Interviewer: How does a nanobody grip a surface where acidic side chains, which need polar partners, sit beside leucines and exposed backbone? That is the problem at this site on a response regulator receiver protein from Anaeromyxobacter.

The target sequence is: MALTPVHVLPLTSTSRPRASREPCCVLVIEDDPDIREALAEALGYEGYDVLLAENGQEGLDVLREHSRPHVILLDLLMPVMSGWQFRQEQLADPALAGIPVVVVSASPPGDARPDRYLPKPFSIDDLLCAVAELSEPLRQRC

The starting nanobody is: QVQLVESGGGLVQPGRSLRLSCAASGYTISRFRNAWYRQAPGKQRELVASISNGGSADYADSVKGRFTISRDNGKNTVYLQMNSLKPEDTAVYYCNVNARSYWGQGTQVTVSS

The predicted pose of the binder on its target:
């Protein structure tokens, strides 16, 4: 009889260092739900705390509702409030202006003036590297 | 397959308490941010409470001091303790894992005399 038990993944997980008490937090502002979910999953598996928003206005709302993220991933072409407009609002607010921004977009960043730019399509490794360098200065560099 | 099952809702009088539970399967909740949202009829879904994978909690101003989010990693379950309930807390409450990626079906909380 071949009914195999449901699963099991080995729990060995421990190849990563234990997260600090306050893991680094990344806010992802991206209107494409498939891309947004993929980024949340990749970052979560790396141990990041992840906040999501579907447009620039929601990004600002999240920043007002939650503790500050250490890094923002920002798409530029979004409905309601674009990433350029979000960045303008962020830079005008002294409480938010110091949060590093990685622009992840098919469009050149222009006046968004990001700390890093990753053109779409991008590799997940390049994304994780940019996030690590901007959010966790002591983290192993790529 | 990720599955989130909320329970613990019901009809209660103002001033009373309820504890909501969200049992997760197919997903280890301790690796991700978990949250409770609520949606009253005719209103947008709003954040009520969230807890980071490191255990830090954030709350909507309207529930601070009355609600507490917590989790039990051994049971893979997130909780919302709701004290001093008010009629304006009436809503469907939704469990969320990984910052809006996965949602439960919701549990109704009605606070009414």

Designer: Every structure and outcome here is computed from models of the interface, not measured. Numbering runs sequentially along each chain, without an antibody scheme, and the baseline is the best design so far.

Interviewer: Frankly, is S52N+A99H bad news for binding?

Designer: Yes, predicted binding suffers. In the baseline, S52 in CDR2 rests against target D49, and A99 in CDR3 against target L51 and L52. Both side chains grow, but the mutant has no reliable placement, so neither edit can be singled out.

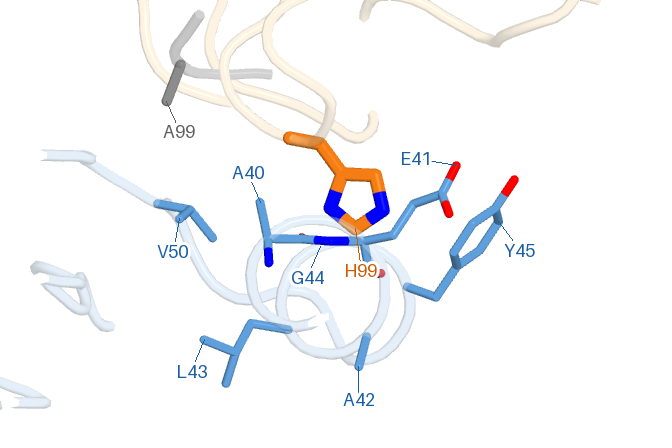
A99H overlaid on the baseline pose near target A40, E41 and V50, with the old side chain gray, the new one orange and target residues blue. In every panel, a dashed line is a polar contact in that particular model; a bond that most other predictions lack is treated as absent in the text.

Interviewer: Is the R33V mutant worth pursuing?

Designer: No, it is predicted to bind worse. R33 in CDR1 forms a salt bridge with target D49 and lies against target L51. The new pose is uncertain, but valine presumably lacks both the charge and the reach.

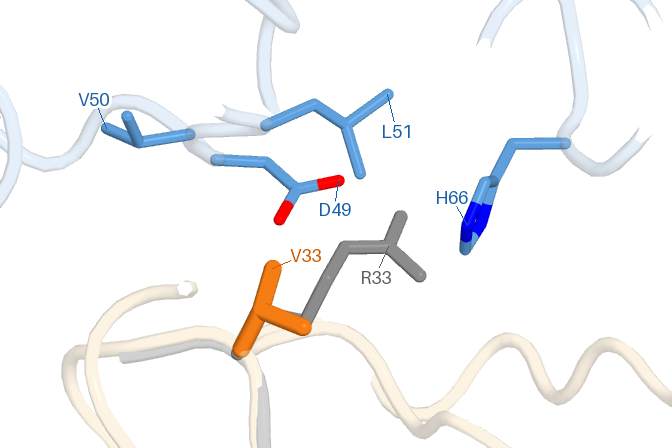
R33V overlaid on the baseline pose near target D49 and L51.

Interviewer: Does S52R+G54P make the binder stick better?

Designer: No, modelled binding worsens. Binder S52 meets target D49, while binder G54 grazes target R21 and P23. Arginine may crowd this spot, or proline may distort CDR2, but no dependable pose settles it.

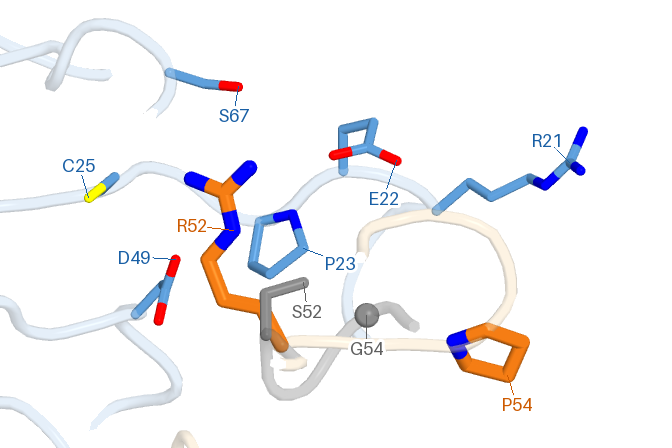
S52R+G54P overlaid on the baseline pose near target R21, P23 and D49.

Interviewer: Does Y27H+S50N make the association less stable?

Designer: Yes, it is predicted to be less stable. Y27 in CDR1 only brushes target E41, as S50 in CDR2 does target H66. With the mutant's placement unresolved, such light contacts don't explain the loss.

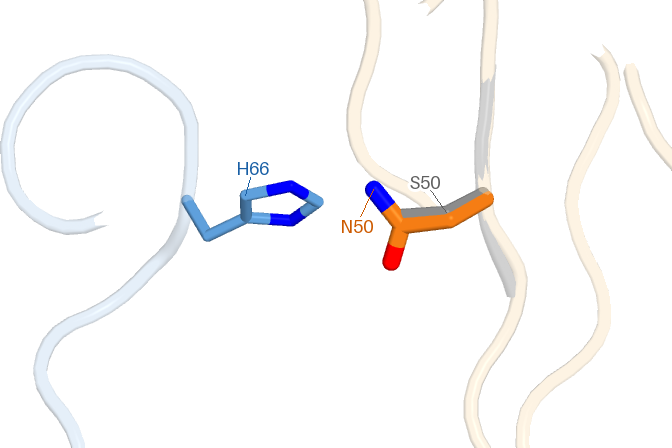
S50N overlaid on the baseline pose beside target H66.

Interviewer: Does S52N+Y102Q compromise binding relative to the baseline?

Designer: No, it is a predicted improvement, and both edits carry forward. Binder N52 still lies against target D49 and adds hydrogen bonds to it and target E22, plausibly because an amide can donate to both carboxylates. In CDR3, Q102 gives up the tyrosine's hydrogen bond to target E37, and contacts with target L51, H66 and S67 are lost elsewhere. The gain belongs to the pair.

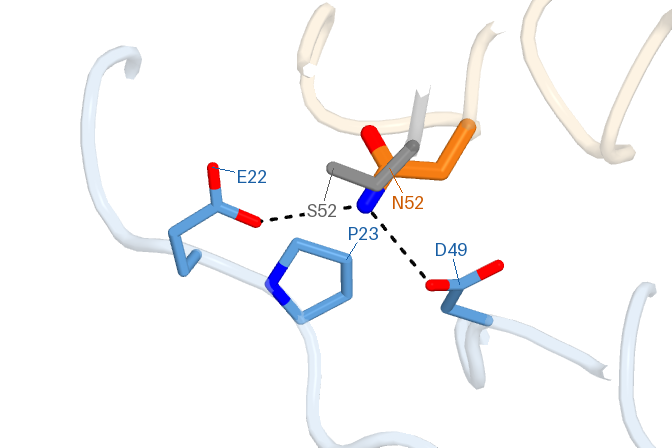
S52N beside target E22, P23 and D49.

Interviewer: Is N52D+G54A bad news, then?

Designer: Yes, predicted binding suffers badly, and no trustworthy pose emerges. Aspartate replaces the amide donating to target E22 and D49 with a negative charge, which probably repels them. Alanine at binder position 54, near target P23, may also contribute.

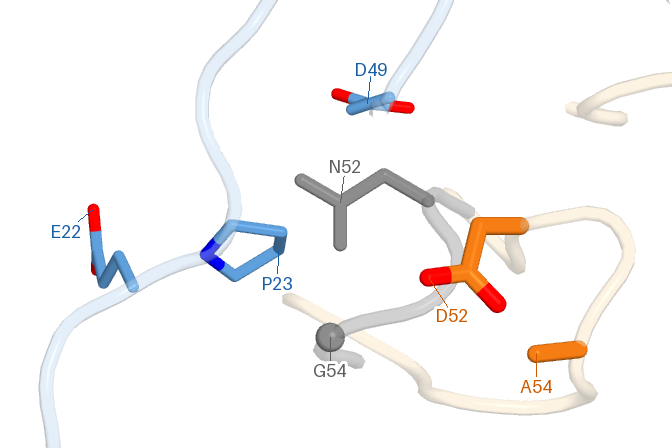
N52D+G54A beside target E22, P23 and D49.

Interviewer: Is F32Y worth pursuing for binding?

Designer: No, it should bind worse, by the prediction. F32 in CDR1 lies along the target helix at E41, G44 and Y45. An added hydroxyl may not fit there, though the mutant's geometry is unclear.

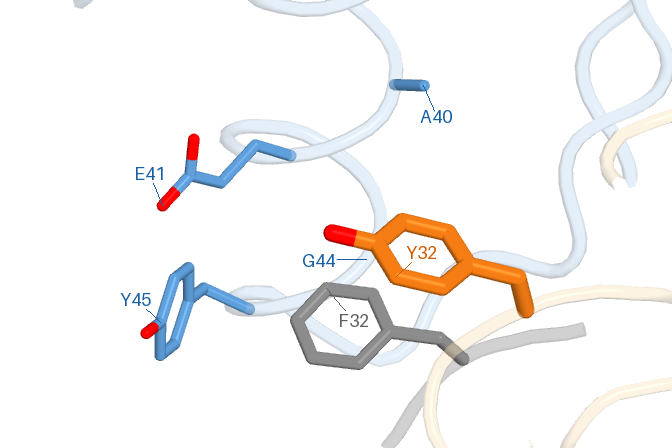
F32Y beside target E41, G44 and Y45.

Interviewer: In your view, does G54R help the binder stick?

Designer: No, computed binding is far worse, with no convincing placement. Binder G54 only skims target P23. Mutants carrying proline or alanine here also lose ground, so the loop may need glycine's small size or backbone freedom.

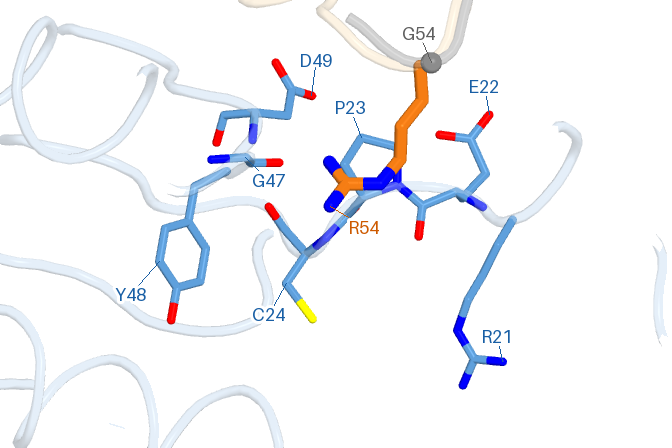
G54R overlaid on the baseline pose near target E22, P23 and D49.

Interviewer: Does S56Q destabilize the association?

Designer: Yes, predicted stability falls. S56 in CDR2 hydrogen-bonds to target E22, whereas glutamine hardly meets it. The short hydroxyl seems better placed than the longer amide.

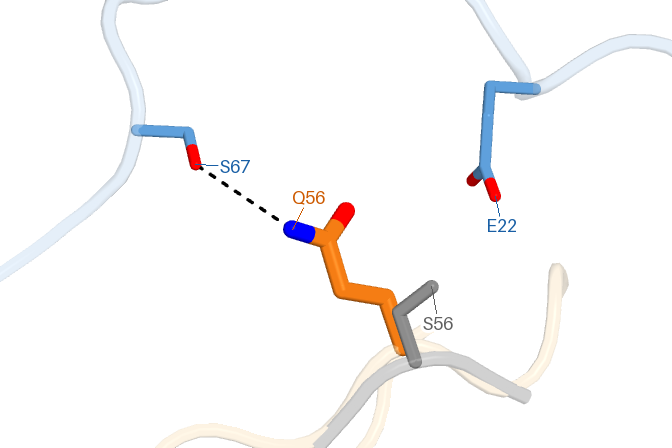
S56Q near target E22 and S67, with the old binder overlaid on the new pose.

Interviewer: Does N34V+A99H compromise binding?

Designer: No, it is a large predicted improvement, and both edits join the baseline. Binder A99 only grazes target L52, but H99 settles against target E37, A40 and E41, and binder Y27 gains a hydrogen bond to that E41. A polar ring plausibly suits this acidic helix. Binder position 34 has no lasting target contact before or after, yet valine could help shape CDR1. Since S52N+A99H alone fares worse, context appears to matter.

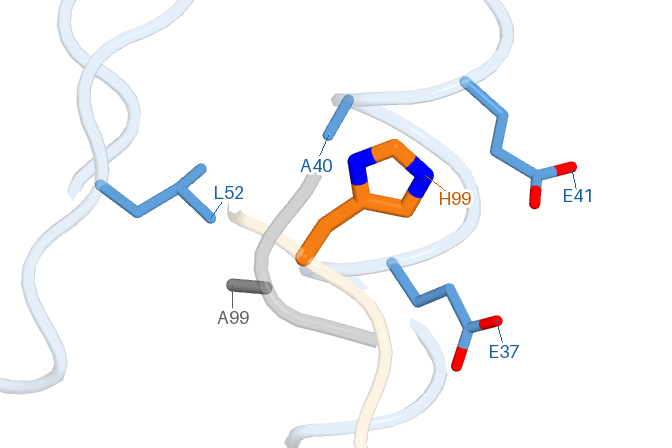
A99H beside target E37, A40, E41 and L52.

Interviewer: Plainly put, is F32I+S56T bad news?

Designer: Yes, modelled binding drops sharply. The edits remove the ring lying on target E41 and G44 and add a methyl beside the hydroxyl that bonds to target E22. Either branched side chain might fit poorly, but the pose is too uncertain to tell.

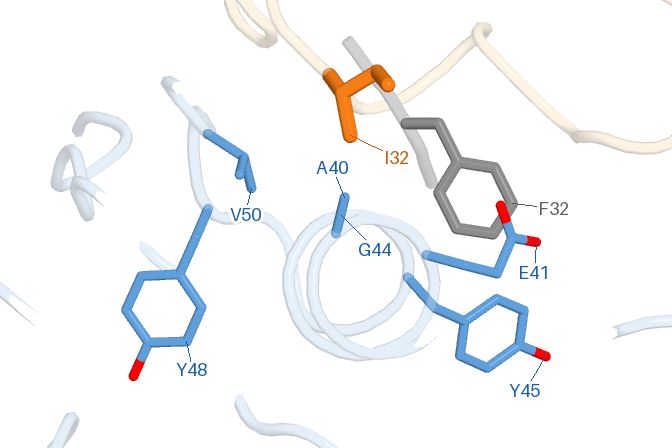
F32I beside target E41, G44 and Y45.

Interviewer: Is the G55L+S56D mutant worth following up?

Designer: No, it is predicted to bind far worse and cannot be placed reliably. Aspartate would face target E22 with a like charge where serine offers a hydrogen bond. Binder G55 has no regular target contact, though leucine could strain the loop.

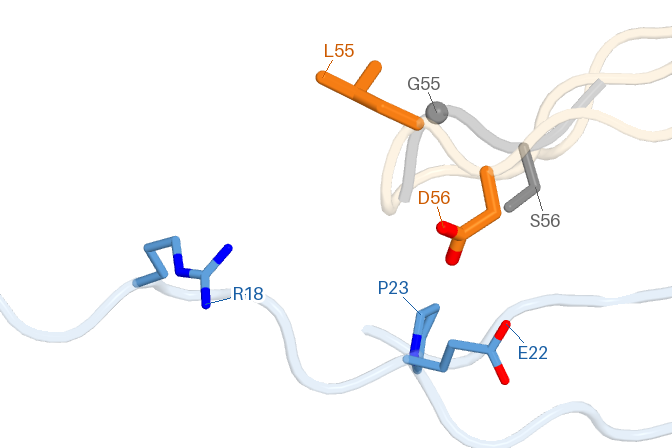
G55L+S56D near target R18, E22 and P23.

Interviewer: Would Y27G+N52S make the binder stick better?

Designer: No, expected binding is much worse. Glycine loses the hydrogen bond to target E41, and serine stays against target D49 without bonding to it or E22. Binder H99 also leaves target A40 and E41, suggesting that these contacts support one another.

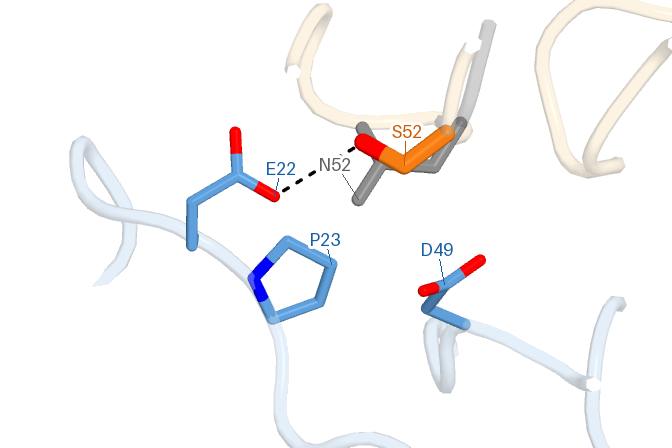
N52S beside target E22, P23 and D49.

Interviewer: Does N52S+H99A make the complex less stable?

Designer: Yes, far less stable in the prediction. Serine again drops the bonds to target E22 and D49, and alanine merely brushes target E37 and L52. The binder shifts, and its Y27 loses the bond to target E41. A new hydrogen bond from binder S101 to target E37 apparently cannot compensate.

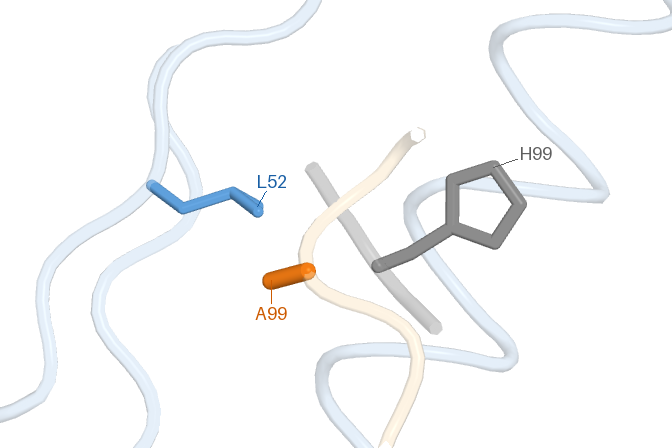
H99A near target L52, with the old binder overlaid on the new pose.

Interviewer: Does N53F compromise binding against the baseline?

Designer: Yes, predicted binding is severely compromised. N53 in CDR2 rests on target P23 and hydrogen-bonds to the backbone of target G47 and Y48. Phenylalanine touches the same residues, but its ring cannot make those bonds. The binder moves, gaining framework contacts with target H66 while its Y27 and N52 lose bonds to target E41 and D49, respectively.

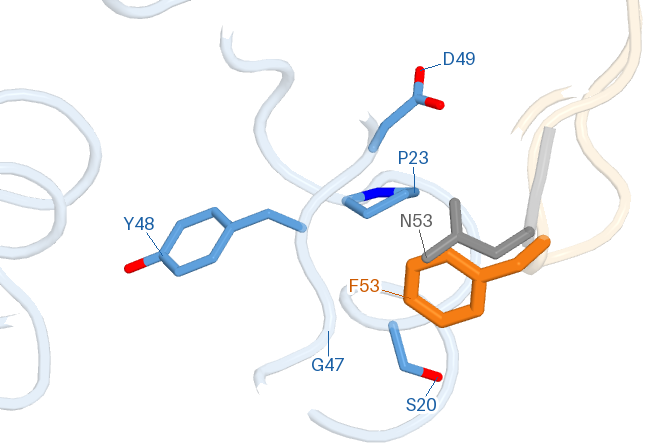
N53F beside target P23, G47 and Y48.

Interviewer: Honestly, is N98V bad news for binding?

Designer: No, predicted binding rises, and the edit is kept. N98 in CDR3 hydrogen-bonds to the backbone of target V50 and leans on target L52, whereas valine only skims both. Those local losses don't explain the gain. The pose adjusts and binder Y27 now also presses against target E41, so the benefit may be indirect.

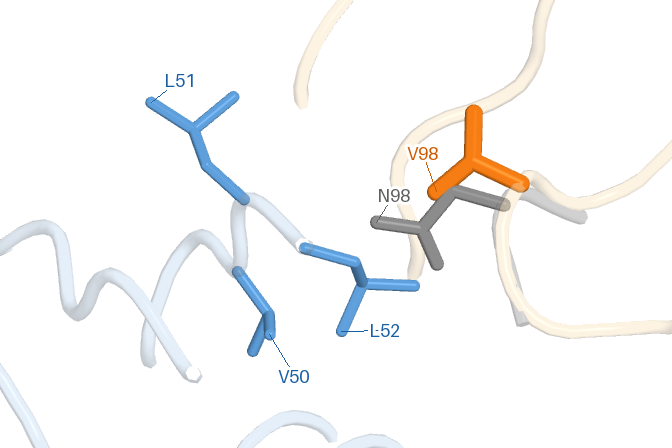
N98V beside target V50, L51 and L52.

Interviewer: Is R100K worth pursuing?

Designer: Not for binding, which is predicted to stay about the same, so the baseline keeps arginine. R100 in CDR3 hardly reaches target E37, while lysine, in a shifted pose, forms salt bridges with target E37 and E41. The cost of stripping water from those charges may cancel the benefit.

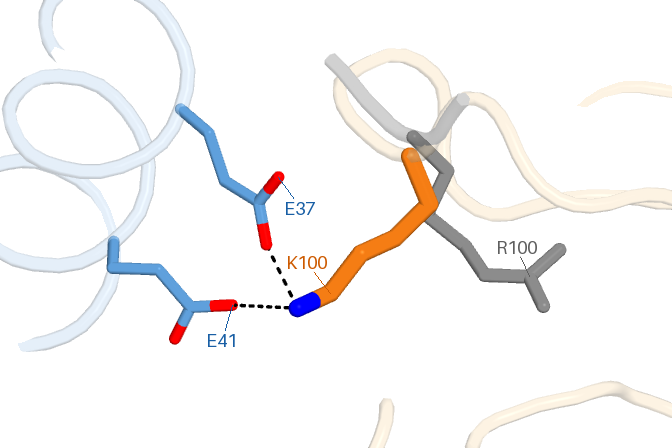
R100K beside target E37 and E41.

Interviewer: Does Y27W give the binder a better hold?

Designer: No, modelled binding is far worse. Binder Y27 both lies against target E41 and hydrogen-bonds to it, while tryptophan only grazes target Y45 as the binder shifts. The larger ring probably cannot reproduce the placement of tyrosine's hydroxyl.

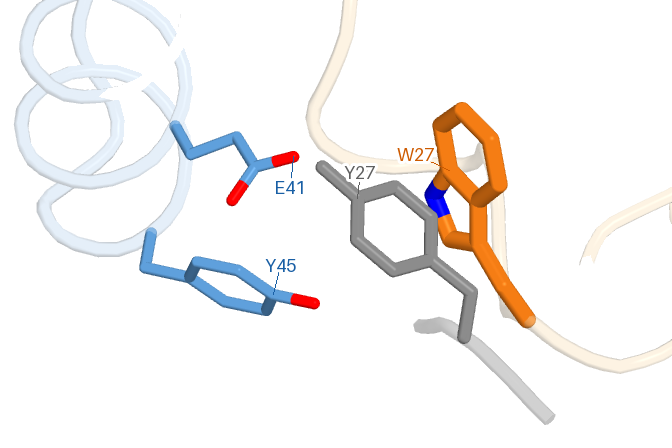
Y27W beside target E41 and Y45.

Interviewer: Which design comes out best overall?

Designer: The one carrying N34V+S52N+N98V+A99H+Y102Q, which has a confidently modelled interface and is predicted to bind far better than the start.

Its sequence is: QVQLVESGGGLVQPGRSLRLSCAASGYTISRFRVAWYRQAPGKQRELVASINNGGSADYADSVKGRFTISRDNGKNTVYLQMNSLKPEDTAVYYCNVVHRSQWGQGTQVTVSS

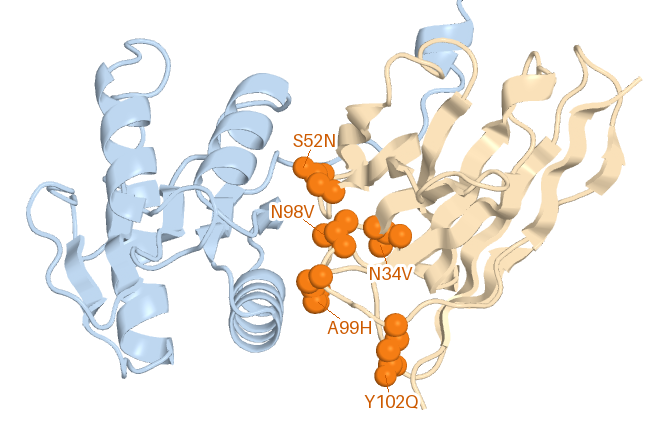
The whole final complex, with the target pale blue, the binder pale orange and side chains that differ from the start as orange spheres.

Interviewer: What does this target want from a binder?

Designer: The predictions favor well-placed hydrogen-bond donors facing its acids. On the target helix, binder Y27 and H99 bond to E41, binder F32 lays its ring over E41 and G44, and binder R31 bonds to the Y45 backbone. Binder R33 supplies a long, positive partner for target D49.

In CDR2, they favor compact polar side chains: N52 for target E22 and D49, N53 for the target backbone at G47 and Y48, and S56 for target E22, with glycine kept at 54. They also favor valine at binder position 98, while V34 and Q102 are supported only alongside their partner edits.

The predictions argue against acidic side chains facing target E22 or D49, extra bulk in the CDR2 turn, and the tested replacements for binder Y27 and F32. Added salt bridges alone do not guarantee better predicted binding.